User: The target is the DUF2188 domain-containing protein from Alkalibacterium putridalgicola.

Target sequence: MTPADNNRGNYFEKRAGTDDARYHVVTGEDARWEVKKEGEREAIFETNDKDEAIEEASKRAEEAETKVIVHGQDGQIEDQIEFDQ

Starting minibinder: SANAYSYKDLTPDELERAMVREAEYFFPGIYKVSKQSAMRVLREFVRDNPDAKASEALIERAADRFLAQ

The two are predicted to dock like this:
Amino acid sequence: MTPADNNRGNYFEKRAGTDDARYHVVTGEDARWEVKKEGEREAIFETNDKDEAIEEASKRAEEAETKVIVHGQDGQIEDQIEFDQ
Amino acid sequence: SANAYSYKDLTPDELERAMVREAEYFFPGIYKVSKQSAMRVLREFVRDNPDAKASEALIERAADRFLAQ
Repeated sequence: MTPADNNRGNYFEKRAGTDDARYHVVTGEDARWEVKKEGEREAIFETNDKDEAIEEASKRAEEAETKVIVHGQDGQIEDQIEFDQ
Repeated sequence: SANAYSYKDLTPDELERAMVREAEYFFPGIYKVSKQSAMRVLREFVRDNPDAKASEALIERAADRFLAQ
């Protein structure tokens, strides 16, 4: 197999295991707000308050020098908050 | 760490499947993802990996496939 096959489907996977992984603010099935790290299925923080979720995601993203991806309840990406330098 | 690999040798079908896997990593277990957001993320992938050379039509096929799962 050629080296080209080793890069198939791993662009976001490569980031997910590193300090460059982004943090998502999303709603779950129960309409609660969740903070999730890119590449990880389990929420790391849950709340009923969107602003609290954004604050928690931002704290973590700032320490990691990465970004927060804010999703609306309709599943659209609404905002990206950057802390990468 | 250098990334020496590229997407230039993938067939359209292989690239579509790679893009589906990329969307799965970006949106890990997220309950609701719009088609517009899936396409936005896949356009980011293509922008950052210009050797992929995915057409807008191929991006849309990958987004539809990801959302159908």

Expert: All structures and effects described here are computed predictions, not measurements, and real binding may differ.

User: The first round is F45Y, in the binder's second helix. What happens?

Expert: Phe45 has no assignable contacts, because the starting design has no reliable placement on the target. The mutation is predicted to be neutral. Adding a hydroxyl leaves the placement unsettled, and the starting design remains the current lead.

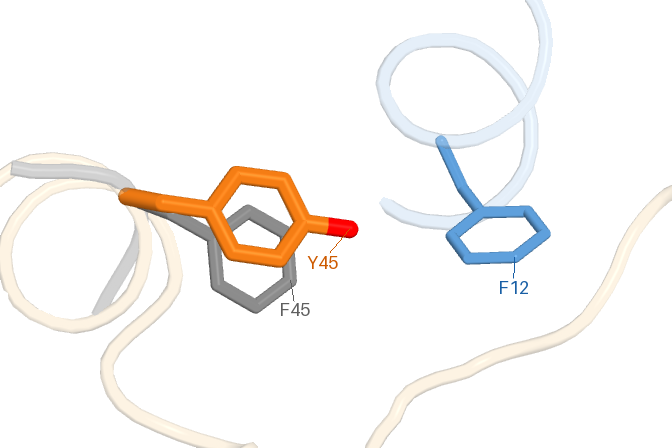
F45Y near target Phe12, with the old binder laid onto the new pose; old side chains are gray, new ones orange and target residues blue. Only one of the repeated predictions is pictured each time, with dashes for its possible hydrogen bonds; the description keeps to bonds found in a majority of the models.

User: What about N3D, near the binder's N-terminus?

Expert: The partners of loop residue Asn3 are likewise unknown. Predicted binding is about the same, and the added negative charge brings no clear docking position.

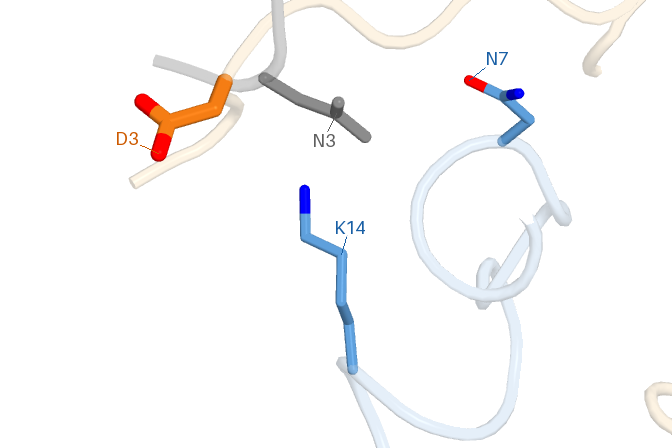
N3D with target Asn7 and Lys14.

User: And M39K?

Expert: Met39 sits in the binder's second helix, with no defined contacts. Lysine is predicted to be tolerated, but the complex stays uncertain and the mutation is not kept.

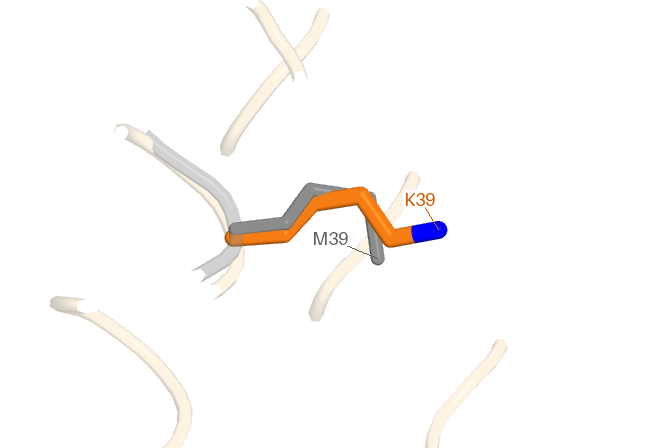
M39K, with no target residue near enough to draw.

User: How does E22L/E44T fare?

Expert: It removes a glutamate from each of the binder's first two helices, neither with known partners. The pair underperforms in silico. Since neither design docks convincingly, contacts cannot say why.

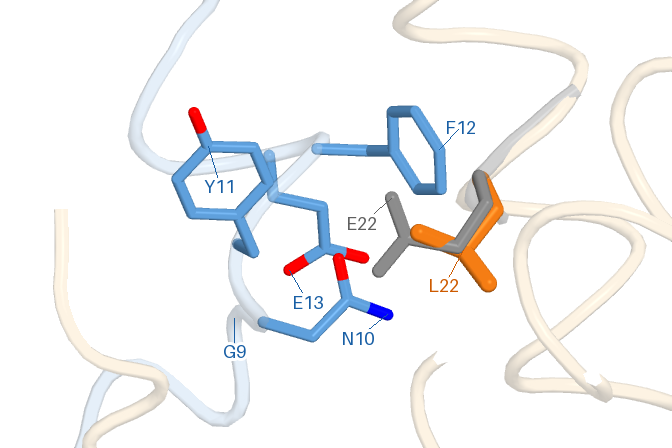
E22L beside target residues Gly9 through Glu13.

User: What does I30D/R40E do?

Expert: Binder Ile30 is in a loop and Arg40 in the second helix, both without defined partners. Predicted binding is much stronger, and this becomes the current lead. The binder now adopts a clear position, yet neither new residue consistently touches the target. The more negative charge may help indirectly, but neither mutation can be credited alone.

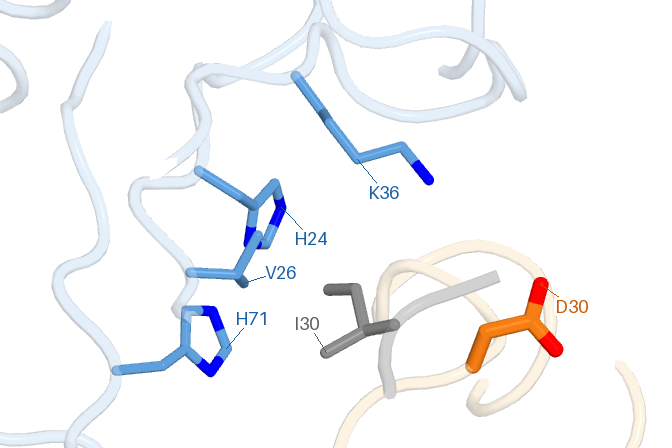
I30D with target His24, Val26, Lys36 and His71.

User: What about A4M/Y7S, in the binder's opening loop?

Expert: Ala4 has no lasting contact, while Tyr7 hydrogen-bonds to the backbone of target Asn10. The result is a large predicted loss, and the docking becomes uncertain again. Serine may be too short to replace that bond, though Met4 could also contribute.

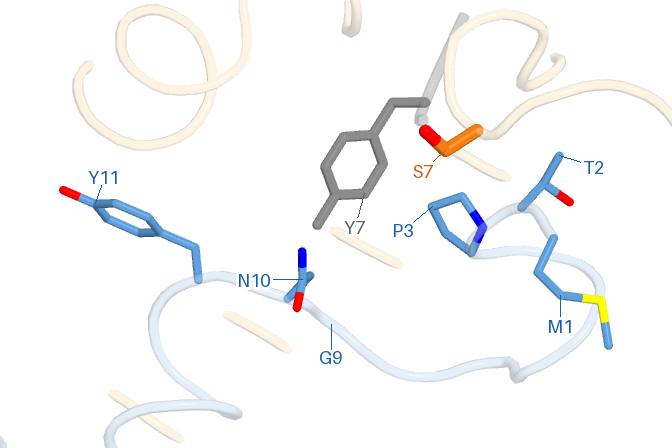
Y7S laid onto the earlier design's pose, near target Gly9, Asn10 and Tyr11.

User: And R21K/S37H?

Expert: Arg21, in the binder's first helix, lies against target Arg8 and forms a salt bridge with Glu13. Ser37, in the second, hydrogen-bonds to the backbone of target Gly75 and Ile77. The pair is predicted to be highly damaging, leaving no dependable placement. A histidine ring may not fit where a small hydroxyl meets the backbone, and lysine may imitate arginine poorly.

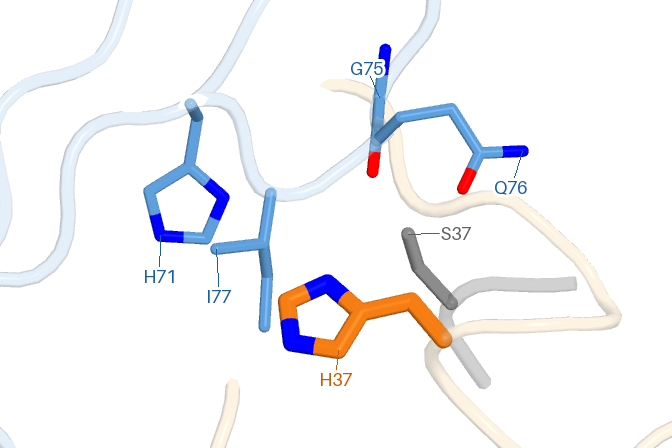
S37H with target His71, Gly75, Gln76 and Ile77.

User: What comes of T11S/P28M/D30I, all in binder loops?

Expert: Pro28 rests on target His24, Val26 and Lys36, while binder Thr11 and Asp30 lack stable partners. The variant outperforms the current lead by a wide margin in silico and replaces it. Met28 reaches target Gly39 and Arg41, the restored Ile30 takes over target His24 and Val26, and the backbone of binder Gly29 bonds to target Lys36. Binder Tyr31 shifts to target Glu29, and Ser11 on the binder stays unengaged. Better hydrophobic packing by the rearranged loop is a plausible cause.

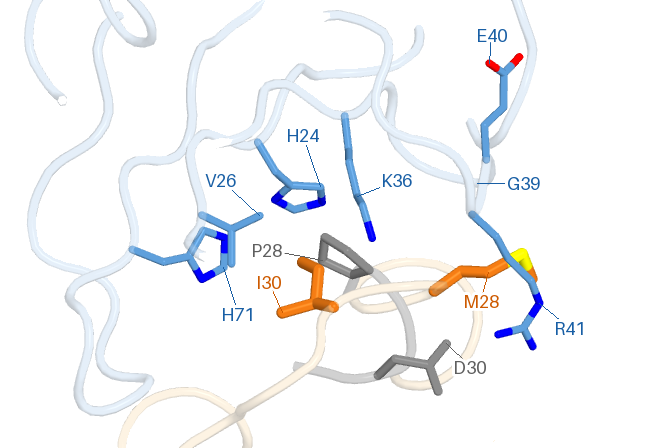
P28M and D30I with target His24, Val26, Lys36, Gly39 and Arg41.

User: What if M28P alone puts the proline back?

Expert: That removes the methionine lying against target Gly39 and Arg41. Predicted binding is much weaker. Proline touches target Glu38, Gly39 and Glu40 but misses Arg41, and binder Phe26 loses target Ile69. This isolates Met28 as important in this design, perhaps for its reach or its freer backbone.

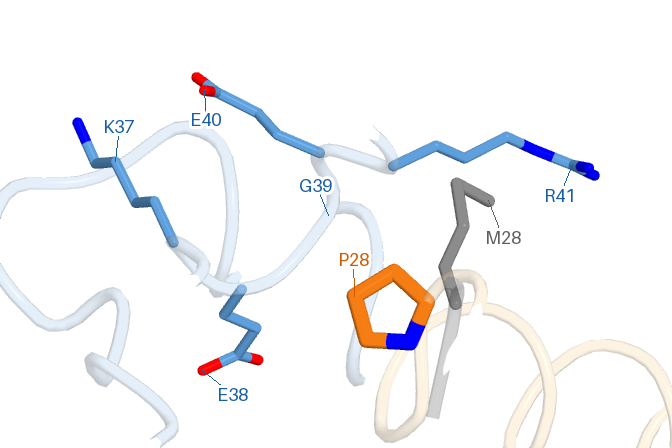
M28P beside target residues Lys37 through Arg41.

User: How about Y25W/E44D?

Expert: Tyr25, in the binder's first helix, covers target Phe12, Glu13 and Ala16. Binder Glu44 hydrogen-bonds to target Tyr11, leans on Tyr11 and Phe12, and forms a salt bridge with Arg22. The pair is predicted to be strongly deleterious. Tryptophan keeps the same neighbors, but aspartate only grazes target Gln80, suggesting that the charge needs glutamate's length to reach its partners.

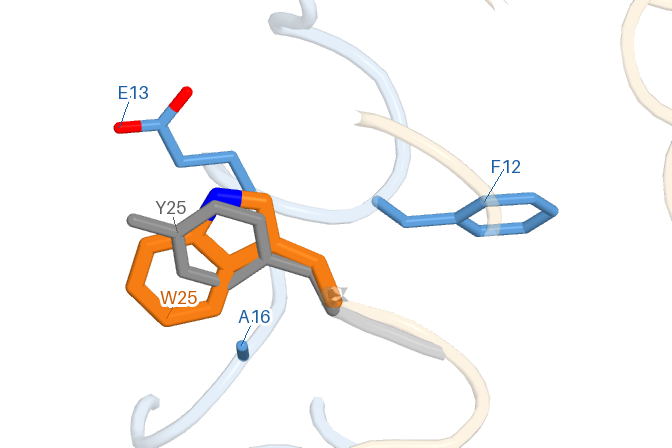
Y25W with target Phe12, Glu13 and Ala16.

User: What does S34D/S37R do?

Expert: Both binder serines bond to the backbone of target Gly75, and Ser34, in the loop, also touches target Gln76. A large predicted loss follows. Arg37 keeps a bond to target Gly75 and adds one to His71, but binder Asp34 merely brushes target Asp74. Lost backbone bonds, neighboring negative charges or arginine's bulk could be responsible.

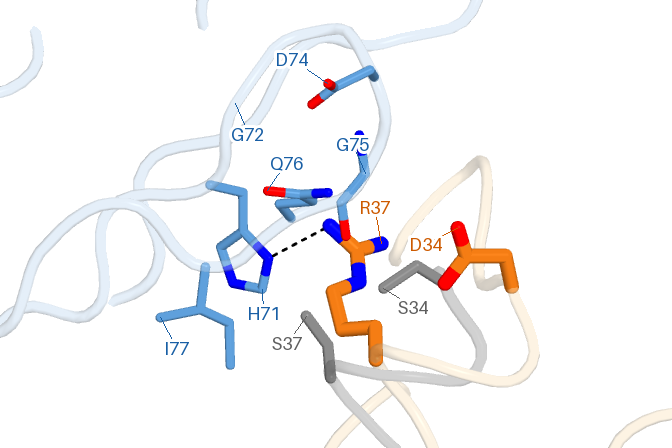
S37R and S34D with target His71 and Asp74 through Ile77.

User: And G29Y/K32Y, in the same binder loop?

Expert: Gly29 bonds through its backbone to target Lys36, and binder Lys32 sits against target Asp74 and Gly75. Predicted binding is weaker. Tyr29 keeps the bond and meets target Gly39, Glu40 and Arg41, but binder Met28 loses that arginine and Tyr32 makes only glancing contacts. The ring at 29 may be competing with methionine for the same surface.

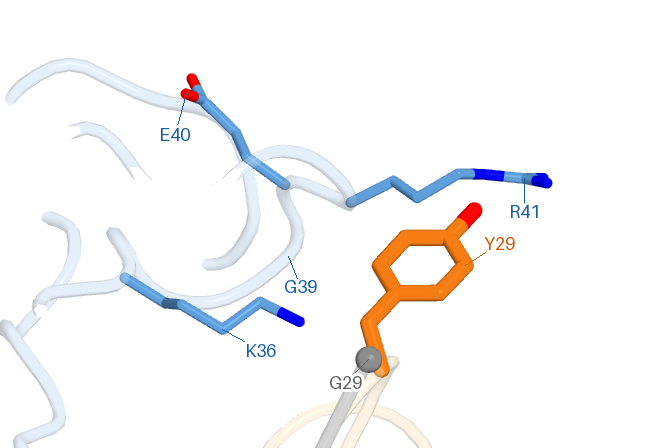
G29Y with target Lys36, Gly39, Glu40 and Arg41.

User: What happens with N3E/S37Q/E40N?

Expert: Binder Asn3 has no regular partner, Ser37 holds the target backbone, and Glu40 skims target Ile77 and Gln80. The variant underperforms severely in silico and no longer docks reliably. Replacing the short serine is a likely cause, though the three effects cannot be separated.

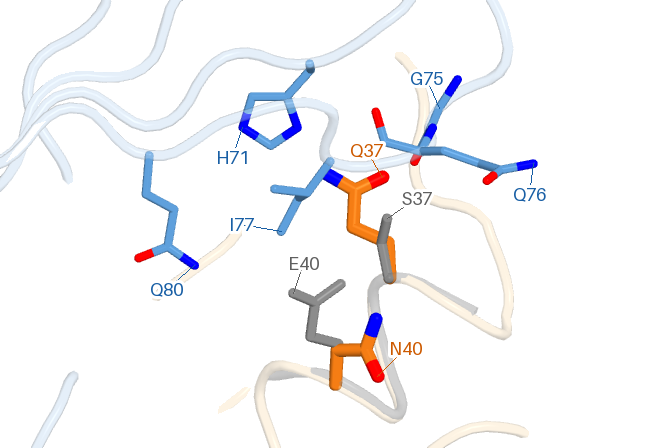
S37Q and E40N laid onto the earlier design's pose, near target Gly75, Ile77 and Gln80.

User: How does R21E/R47W compare?

Expert: Binder Arg21 pairs with target Glu13, while Arg47, in the binder's second helix, has no persistent contact. Predicted binding is far weaker. Glu21 only grazes target Asn10, and the tryptophan finds no partner. The charge reversal removes a salt bridge and may also repel target Glu13.

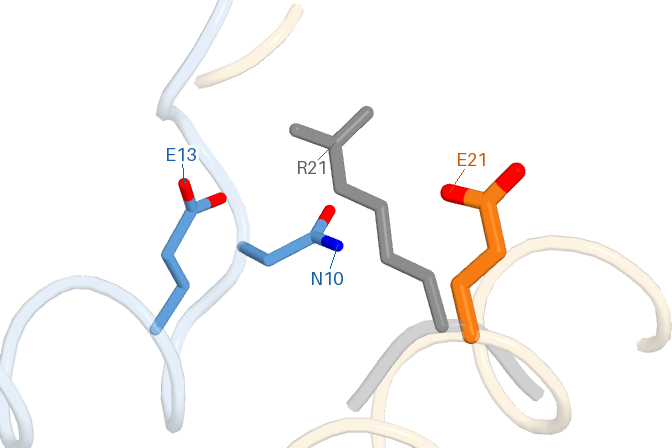
R21E with target Asn10 and Glu13.

User: What about M28F/E44Q?

Expert: Met28 contacts target Gly39 and Arg41, and binder Glu44 engages target Tyr11, Phe12 and Arg22. This combination is predicted to be very damaging. Phenylalanine retains methionine's partners and adds target Glu40, whereas glutamine loses the hydrogen bond and salt bridge. Position 44 seems to need charge as well as length, although the ring at 28 may carry its own cost.

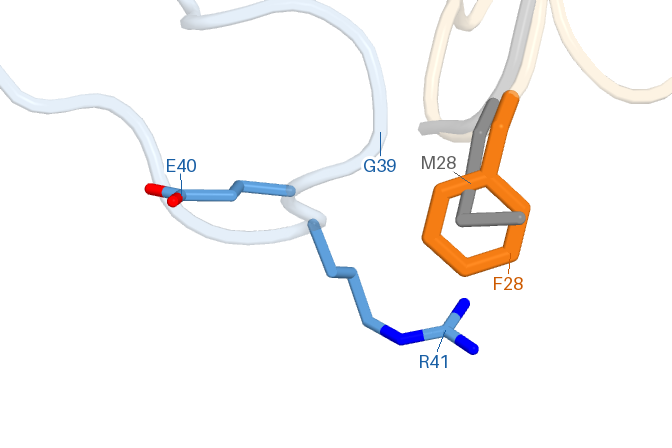
M28F with target Gly39, Glu40 and Arg41.

User: And M28Y/E44L, at the same positions?

Expert: The same methionine packing and glutamate bonds are at stake. The predicted loss is again large. Tyrosine lies along target Gly39, Glu40 and Arg41, while leucine keeps only target Phe12. Hydrophobic contact apparently cannot replace the polar bonds, though this round does not isolate position 44 either.

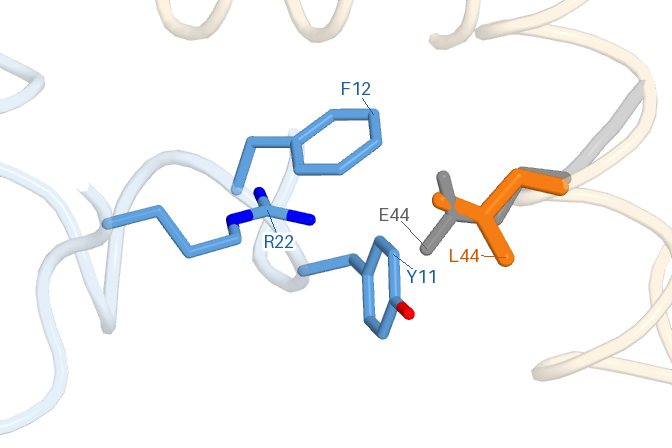
E44L with target Tyr11, Phe12 and Arg22.

User: What does R21I/F27L do in the binder's first helix?

Expert: Arg21 has its salt bridge to target Glu13, and binder Phe27 rests on target His71. The pair is predicted to be strongly deleterious. Isoleucine just brushes target Gly9, and leucine hardly reaches target His24 and His71. Losing both a charge pair and aromatic packing probably loosens this helix's hold.

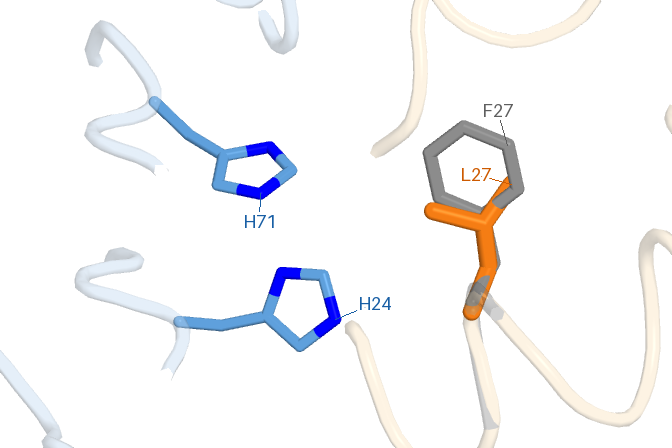
F27L with target His24 and His71.

User: How about F45L?

Expert: Binder Phe45 now lies against target Tyr11. Leucine is predicted to be beneficial, making this the current lead. It touches both Tyr11 and Phe12 on the target, and binder Tyr7 gains bonds to the backbone of target Asn10 and Tyr11. Phenylalanine also reaches target Phe12 in several poorer variants, so the benefit may instead come from a smaller side chain letting the opening loop settle.

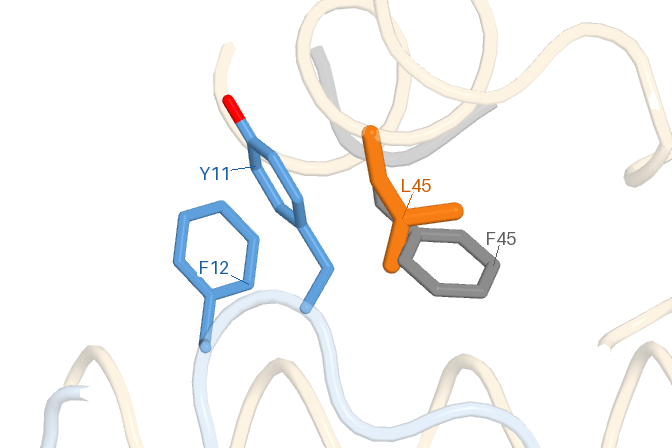
F45L with target Tyr11 and Phe12.

User: And A4G/Y7P/S37K?

Expert: Binder Ala4 is unengaged, Tyr7 makes those backbone bonds, and Ser37 bonds to target Gly75 and Ile77. Predicted binding is much weaker, and the binder shifts position. Neither glycine nor proline holds the target, and lysine trades serine's backbone bonds for one to target His71. Disturbing two separate anchors probably explains the shift.

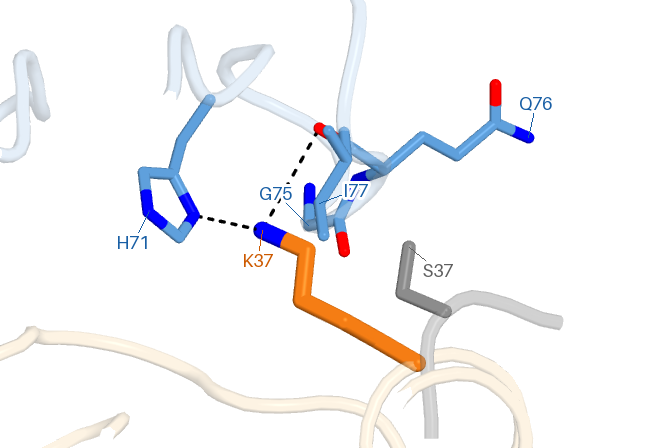
S37K with target His71, Gly75, Gln76 and Ile77.

User: Which design is best overall?

Expert: The F45L lead, which carries T11S/P28M/R40E/F45L relative to the start, with position 30 back to isoleucine. Its predicted binding is much stronger than the starting design's, and its interface is modelled with confidence.

Final sequence: SANAYSYKDLSPDELERAMVREAEYFFMGIYKVSKQSAMEVLRELVRDNPDAKASEALIERAADRFLAQ

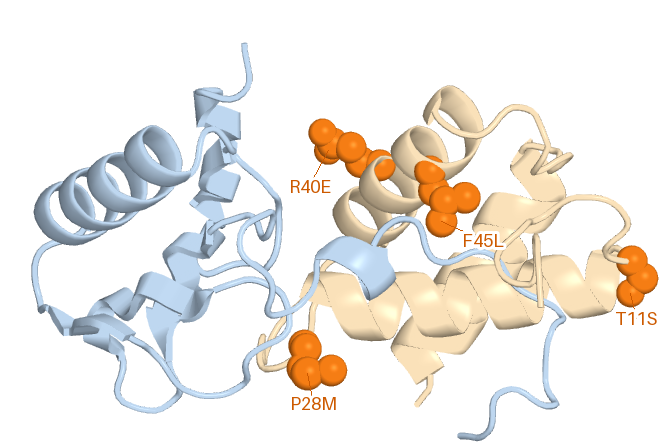
The final complex, with the target pale blue, the binder pale orange and side chains that differ from the start as orange spheres.

User: What does this target want from a binder?

Expert: The predictions favor a grip on three areas. Around target Tyr11 and Phe12, they favor compact hydrophobic Leu45 and aromatic Tyr25 and Phe26 on the binder, with its Tyr7 and Glu22 bonding to the target backbone. Long charged side chains flank this patch: binder Glu44 pairs with target Arg22, while binder Arg21 pairs with target Glu13 in earlier leads and rests on target Arg8 in the final one.

In the binder's central loop, they favor flexible Met28 against target Gly39 and Arg41, glycine at 29, and hydrophobic Ile30 against target His24 and Val26.

Along target Gly75 to Ile77, they favor small hydrogen-bonding side chains, binder Ser34 and Ser37, with the binder's Phe27 on nearby target His71.

They disfavor proline at binder position 28, bulk at 37, a shorter or uncharged residue at 44, and loss of Tyr7 or Arg21. Only the preferences for Met28 and Leu45 rest on single mutations; the others are inferred from combined mutations and modelled contacts.